Interviewer: The target is a BON domain of DolP, an outer membrane lipoprotein of Escherichia coli: DDGTLEVRVNSALSKDEQIKKEARINVTAYQGKVLLVGQSPNAELSARAKQIAMGVDGANEVYNEIRQGQ

The starting binder is a nanobody: EVQLVESGGGLVQAGGSLRLFCAASGFISDDSVYAWLRQAPGKRREWVATIKNPRRINYADSVKDRFTISRDNAKNTVSLQMNSLKPEDTAIYFCARYDFDRGAASDGIQEYWGQGTQVTVSS

This is the structural model for those sequences.
Amino acid sequence: DDGTLEVRVNSALSKDEQIKKEARINVTAYQGKVLLVGQSPNAELSARAKQIAMGVDGANEVYNEIRQGQ
Amino acid sequence: EVQLVESGGGLVQAGGSLRLFCAASGFISDDSVYAWLRQAPGKRREWVATIKNPRRINYADSVKDRFTISRDNAKNTVSLQMNSLKPEDTAIYFCARYDFDRGAASDGIQEYWGQGTQVTVSS
Repeated sequence: DDGTLEVRVNSALSKDEQIKKEARINVTAYQGKVLLVGQSPNAELSARAKQIAMGVDGANEVYNEIRQGQ
Repeated sequence: EVQLVESGGGLVQAGGSLRLFCAASGFISDDSVYAWLRQAPGKRREWVATIKNPRRINYADSVKDRFTISRDNAKNTVSLQMNSLKPEDTAIYFCARYDFDRGAASDGIQEYWGQGTQVTVSS
């Protein structure tokens, strides 16, 4: 179940071409809680990654720990 | 009360190897997620590796196939084996731990950081 949720979140993130090309995000799930760790070039892209993850069926809470990179 | 202490940093020549350790004290949890991050001089902190358990491990592309993260729950430690080191791996390496709250009143993840250990790779 956690592994299936991780796959769905990764799939959803990969549909965003800017995230796919510019961010590096690790997705970890535990009982409906999703942790995003990695780096992104700006806060807007990081926030969009969180919104995408929140839209995935089974993602009840999303914790965004993506760091901004230059 | 959870404290993380990194060790194992030092000076090494390019092509060499180092093994970093992160010792956690305080509450032991099988549900914790550990990560290594690093910050090179003048650069932003970057994610290196994440481990939840032996089957849930992820690496940044820049270190994949050279670095190995492992976790020993009996010793409450996490390690990072770094092989084929390059000058661009020079950085302060930080251990982080994320605890998912269960049954607690808090809405968040508990986040803990070590103070870091310096790794310097000379050419």

What does the site look like?

Designer: It is mostly a face of β-strands, where target Tyr30, Leu35, Val37 and Tyr63 offer hydrophobic surface beside polar Asn26 and Thr28. The target's Glu6, Lys33, Glu61, Glu65 and Arg67 add charge. Numbering is sequential along each chain, with no antibody scheme. All structures and outcomes here are computed rather than measured.

Interviewer: Take the starting design as the reference, our running best. Estimate whether I109L improves, impairs or maintains binding.

Designer: It likely improves it greatly, and becomes the reference. The starting design has no reliable placement on the target, whereas Leu109 in CDR3 rests against target Leu35 and Tyr63. Leucine branches farther from the backbone than isoleucine, which may suit this hydrophobic patch.

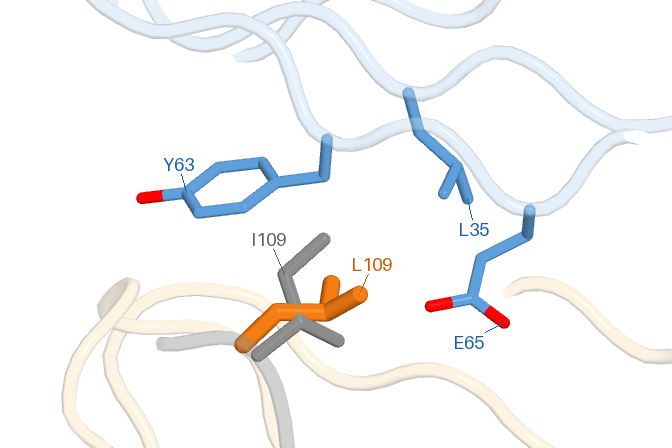
I109L beside target Leu35, Tyr63 and Glu65, with the old side chain gray, the new one orange and target residues blue. These views use one predicted model apiece and draw its polar contacts as dashes; a bond that most other predictions lack is treated as absent in the text.

Interviewer: Is this binder improved by R56N with Q110N?

Designer: The prediction says so, and both edits join the reference. In CDR2, Asn56 trades arginine's salt bridge with target Glu6 for a hydrogen bond to target Asn26, keeping one to the target's Val27 backbone. Binder position 110 makes no lasting contact either way. That points toward Asn56, though this round cannot separate the edits.

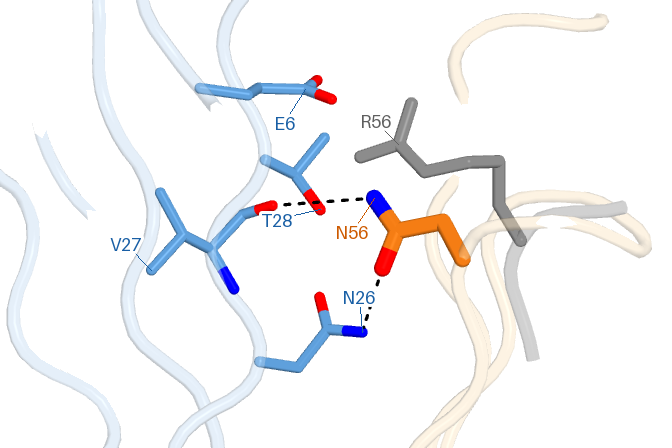
R56N with target Glu6, Asn26, Val27 and Thr28.

Interviewer: Suppose N56R and L109I were introduced. What would happen to binding?

Designer: It would probably weaken sharply, so the reference stands. Binder Arg56 pairs with target Glu6 but lacks the hydrogen bonds to target Asn26 and Val27. Binder Ile109 still meets target Leu35 and Tyr63, but no longer Glu65. Either loss could contribute.

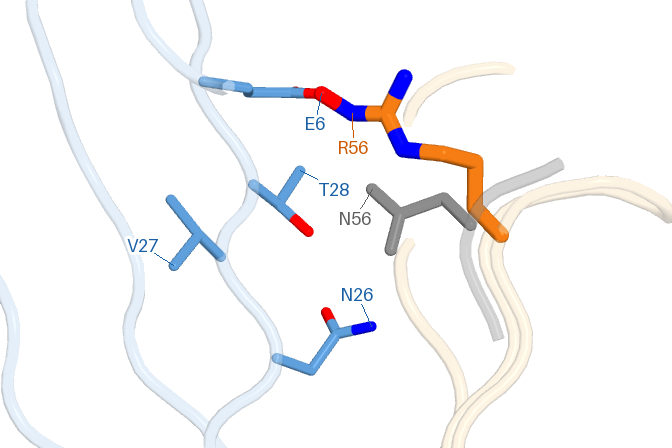
N56R with target Glu6, Asn26, Val27 and Thr28.

Interviewer: Tighter or looser binding after V33Q?

Designer: Much looser, by prediction, so valine stays. Val33 in CDR1 lies against target Thr28 and Leu35. Glutamine hydrogen-bonds to that threonine and touches target Leu35 and Val37, but binder Thr50 loses target Val37, and binder Asn58 its bond to target Asn26. A longer, polar side chain may sit poorly on this hydrophobic surface and unsettle its neighbours.

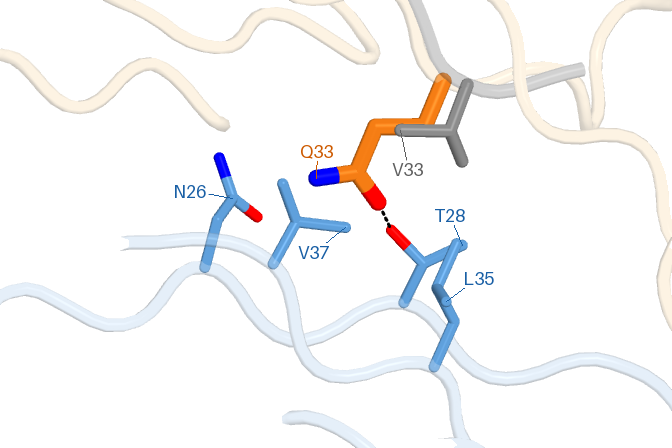
V33Q among target Asn26, Thr28, Leu35 and Val37.

Interviewer: Is this a worse binder than the reference after D101R?

Designer: No, it is predicted to bind about the same, and the edit is not adopted. This CDR3 position hydrogen-bonds to target Lys33 through its backbone both before and after, which may explain why reversing the charge matters little.

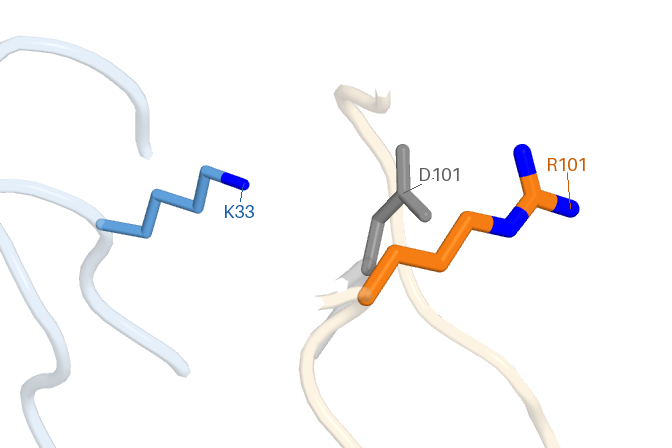
D101R near target Lys33.

Interviewer: D31V: keep or toss, binding-wise?

Designer: Either. Predicted binding is essentially unaffected, and the reference retains Asp31. Both side chains lean on target Tyr30 from CDR1, so that contact seems not to need a charge.

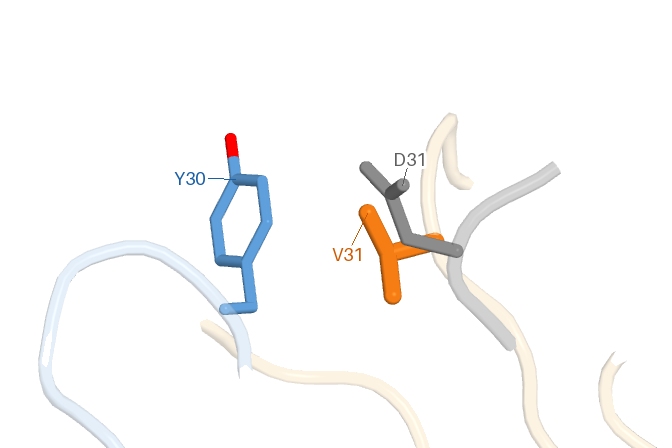
D31V beside target Tyr30.

Interviewer: Estimate whether T50I with N56H improves, impairs or maintains binding.

Designer: The pair likely impairs it, and is dropped. Ile50 in CDR2 touches target Asn26 and Val37, as threonine does. Binder His56 hydrogen-bonds to target Glu6 and Thr28 in place of Asn26 and the Val27 backbone, while binder Val33 loses target Thr28. The added bulk may shift the fit, but neither edit can be singled out.

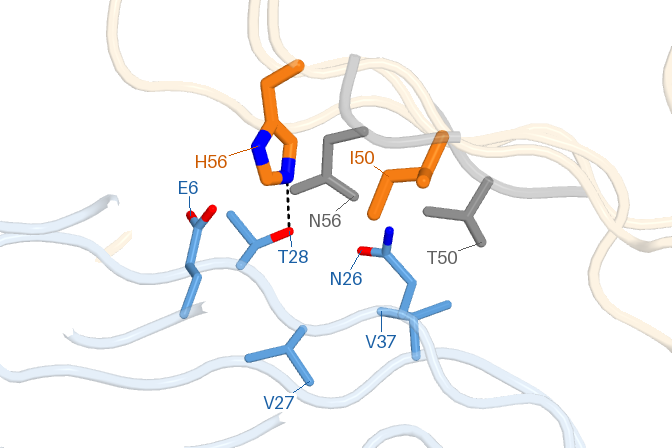
T50I and N56H with target Glu6, Asn26, Val27, Thr28 and Val37.

Interviewer: Is the binder improved by N56R alone?

Designer: It appears not; predicted binding worsens, so Asn56 stays. Arginine again swaps the hydrogen bonds to target Asn26 and Val27 for a salt bridge with target Glu6, and binder Thr50 and Asn58 lose contacts too. With the edit isolated, a compact amide looks the better match for this strand.

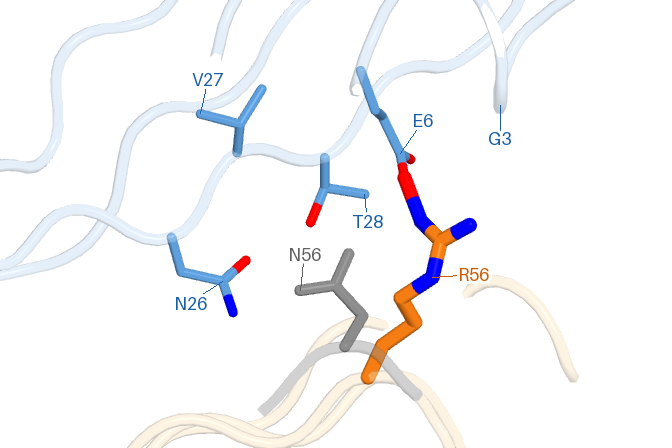
N56R with target Gly3, Glu6, Asn26, Val27 and Thr28.

Interviewer: Suppose K52L, D107G and E111A were introduced together. What would happen?

Designer: Binding would likely improve, and all three enter the reference. In CDR2, Lys52 touches target Thr28, while leucine also reaches target Tyr30. In CDR3, Asp107 has no stable partner, and glycine just grazes target Tyr63. Binder Glu111 sits close to target Glu65, a likely repulsion that alanine removes. Better packing and less negative charge are both plausible causes, so the credit goes to the set.

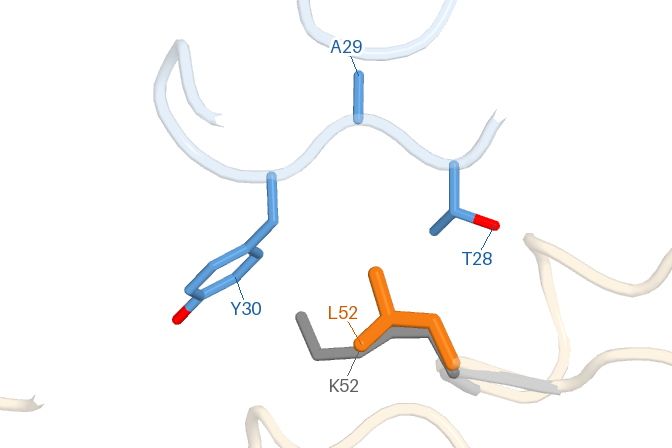
K52L with target Thr28, Ala29 and Tyr30, the old binder laid onto the new pose.

Interviewer: Tighter or looser after G107D with A111D?

Designer: Far looser in the prediction, so neither is kept. Binder Asp107 again finds no lasting partner. Binder Asp111 forms a salt bridge with target Arg67 but returns negative charge beside target Glu65, and binder Arg44 and Arg45 lose their packing against target Gln39 and Arg67. I infer that this stretch of CDR3 tolerates the pair of acids poorly.

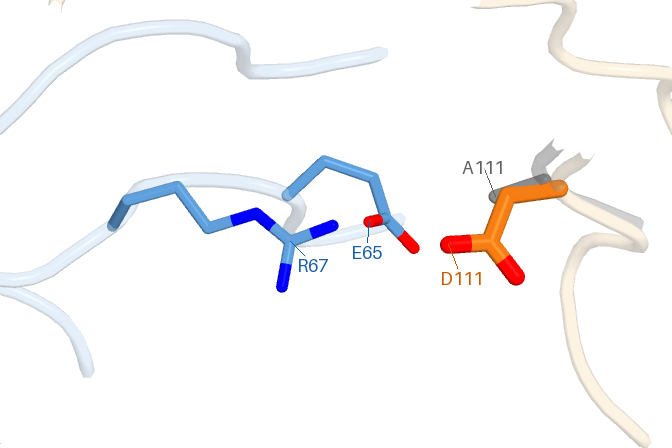
A111D with target Glu65 and Arg67.

Interviewer: Is this a worse binder than the reference after D101L?

Designer: No, it is expected to bind better, and becomes the reference. Binder Leu101 loses the backbone hydrogen bond to target Lys33 and only brushes it. Elsewhere, hydrogen bonds appear from binder Asp31 to target Tyr30, and from the binder's Gly108 backbone to target Tyr63. Leucine's own contacts don't explain the gain. Nor does simply removing the acid, since arginine changes little in the earlier round; the loop may settle differently.

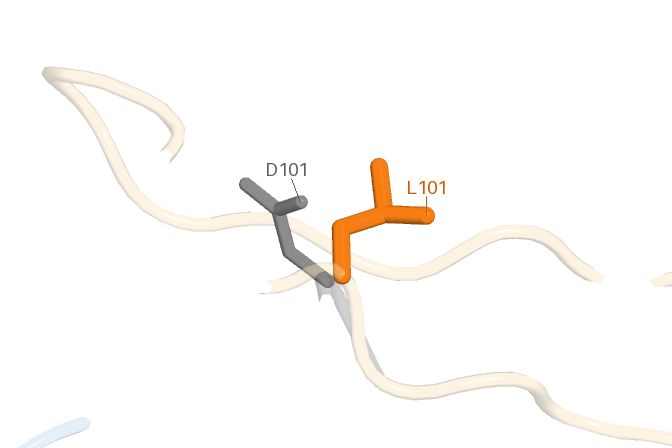
D101L, with no target residue close enough to be drawn.

Interviewer: N56R on this reference: keep or toss?

Designer: Toss; modelled binding worsens. Binder Asn56 now hydrogen-bonds to target Glu6. Arginine makes a salt bridge there and bonds to the target's Ala29 backbone, but binder Leu52 comes off target Tyr30. The long side chain may cost more in neighbouring contacts than its charge earns.

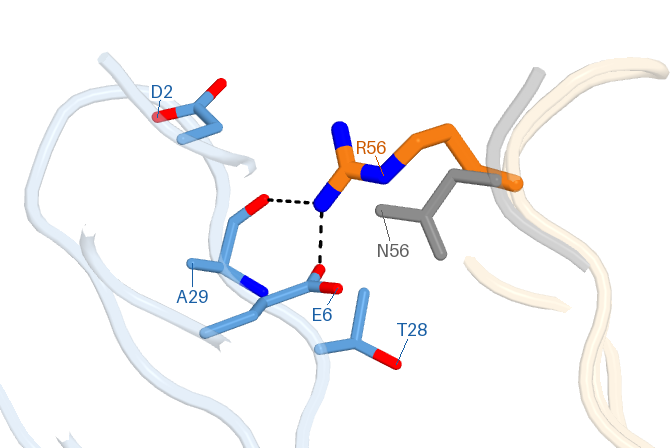
N56R with target Asp2, Glu6, Thr28 and Ala29.

Interviewer: Estimate whether G108W improves, impairs or maintains binding.

Designer: It likely impairs it, so glycine stays. Binder Gly108 hydrogen-bonds to target Tyr63 through its backbone, whereas tryptophan merely skims that residue. Binder Gly107 gains backbone bonds, but binder Leu109 loses target Leu35 and binder Trp47 loses target Val37. The loop may need glycine's small size or flexibility here.

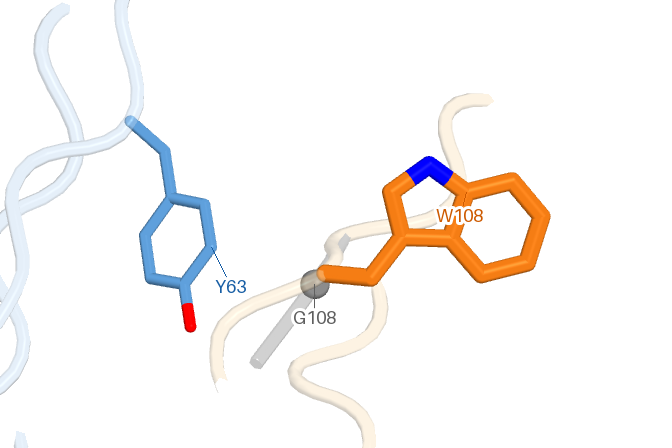
G108W beside target Tyr63.

Interviewer: Is the binder improved by I28T, G103P and G107D together?

Designer: It appears not; predicted binding falls steeply, and the reference holds. Binder position 28 has no steady contact either way, Pro103 gains only a light touch on target Glu61 and Tyr63, and binder Asp107 leaves those two for target Asn64. Meanwhile binder Gly108 loses its bond to target Tyr63, and binder Leu109 lifts off target Leu35 and Tyr63. Replacing two glycines may reshape CDR3, though no edit is isolated.

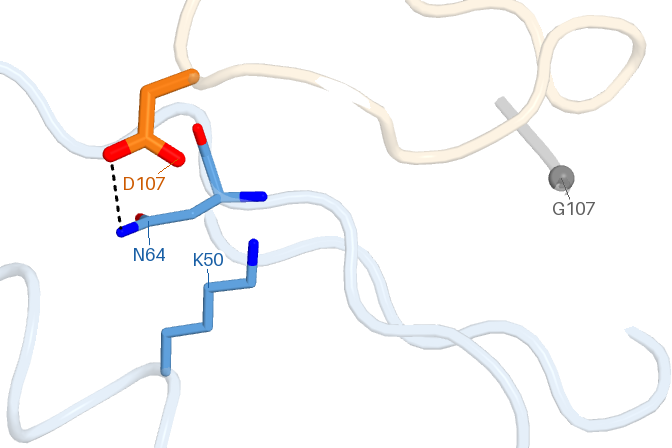
G107D with target Lys50 and Asn64, the old binder laid onto the new pose.

Interviewer: Suppose N56R and A111D were introduced. What then?

Designer: Binding would probably weaken, so neither is adopted. Binder Arg56 replaces a hydrogen bond to target Glu6 with salt bridges to target Asp2 and Glu6, while binder Asp111 puts an acid where alanine lightly meets target Glu65. Binder Asp31, Leu52 and Gly108 all lose contacts. The salt bridges apparently cannot offset those costs.

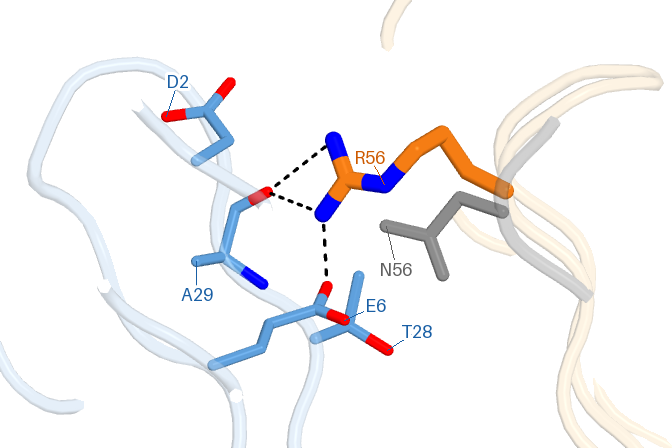
N56R near target Asp2, Glu6, Thr28 and Ala29.

Interviewer: Which design comes out best overall?

Designer: The one carrying K52L, R56N, D101L, D107G, I109L, Q110N and E111A. It is predicted to bind far better than the start, with a confidently modelled interface: EVQLVESGGGLVQAGGSLRLFCAASGFISDDSVYAWLRQAPGKRREWVATILNPRNINYADSVKDRFTISRDNAKNTVSLQMNSLKPEDTAIYFCARYDFLRGAASGGLNAYWGQGTQVTVSS

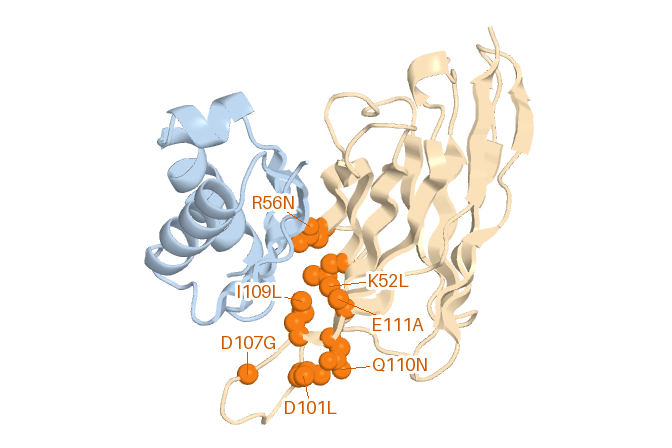
The final complex, with the target pale blue, the binder pale orange and side chains that differ from the start as orange spheres.

Interviewer: So what does this target want from a binder?

Designer: The predictions favor hydrophobic cover over target Leu35, Val37 and Tyr63. Binder position 109 does best with leucine, and small, nonpolar Val33 beats glutamine. Binder Trp47, Tyr98 and Phe100 share that surface, although no edit tests them. Beside it, they favor compact polar side chains: binder Thr50 and Asn58 bonding to target Asn26, and binder Asn56 to target Glu6.

They also favor Gly108 in the binder, whose backbone reaches target Tyr63, and binder Leu101, whose benefit seems indirect. Binder Leu52, Gly107 and Ala111 are supported as a group, while position 31 accepts aspartate or valine.

In the binder, they count against arginine at 56, tryptophan at 108 and combinations that put acids at 107 or 111. On this surface, a new salt bridge looks like a poor trade whenever it displaces existing packing and hydrogen bonds.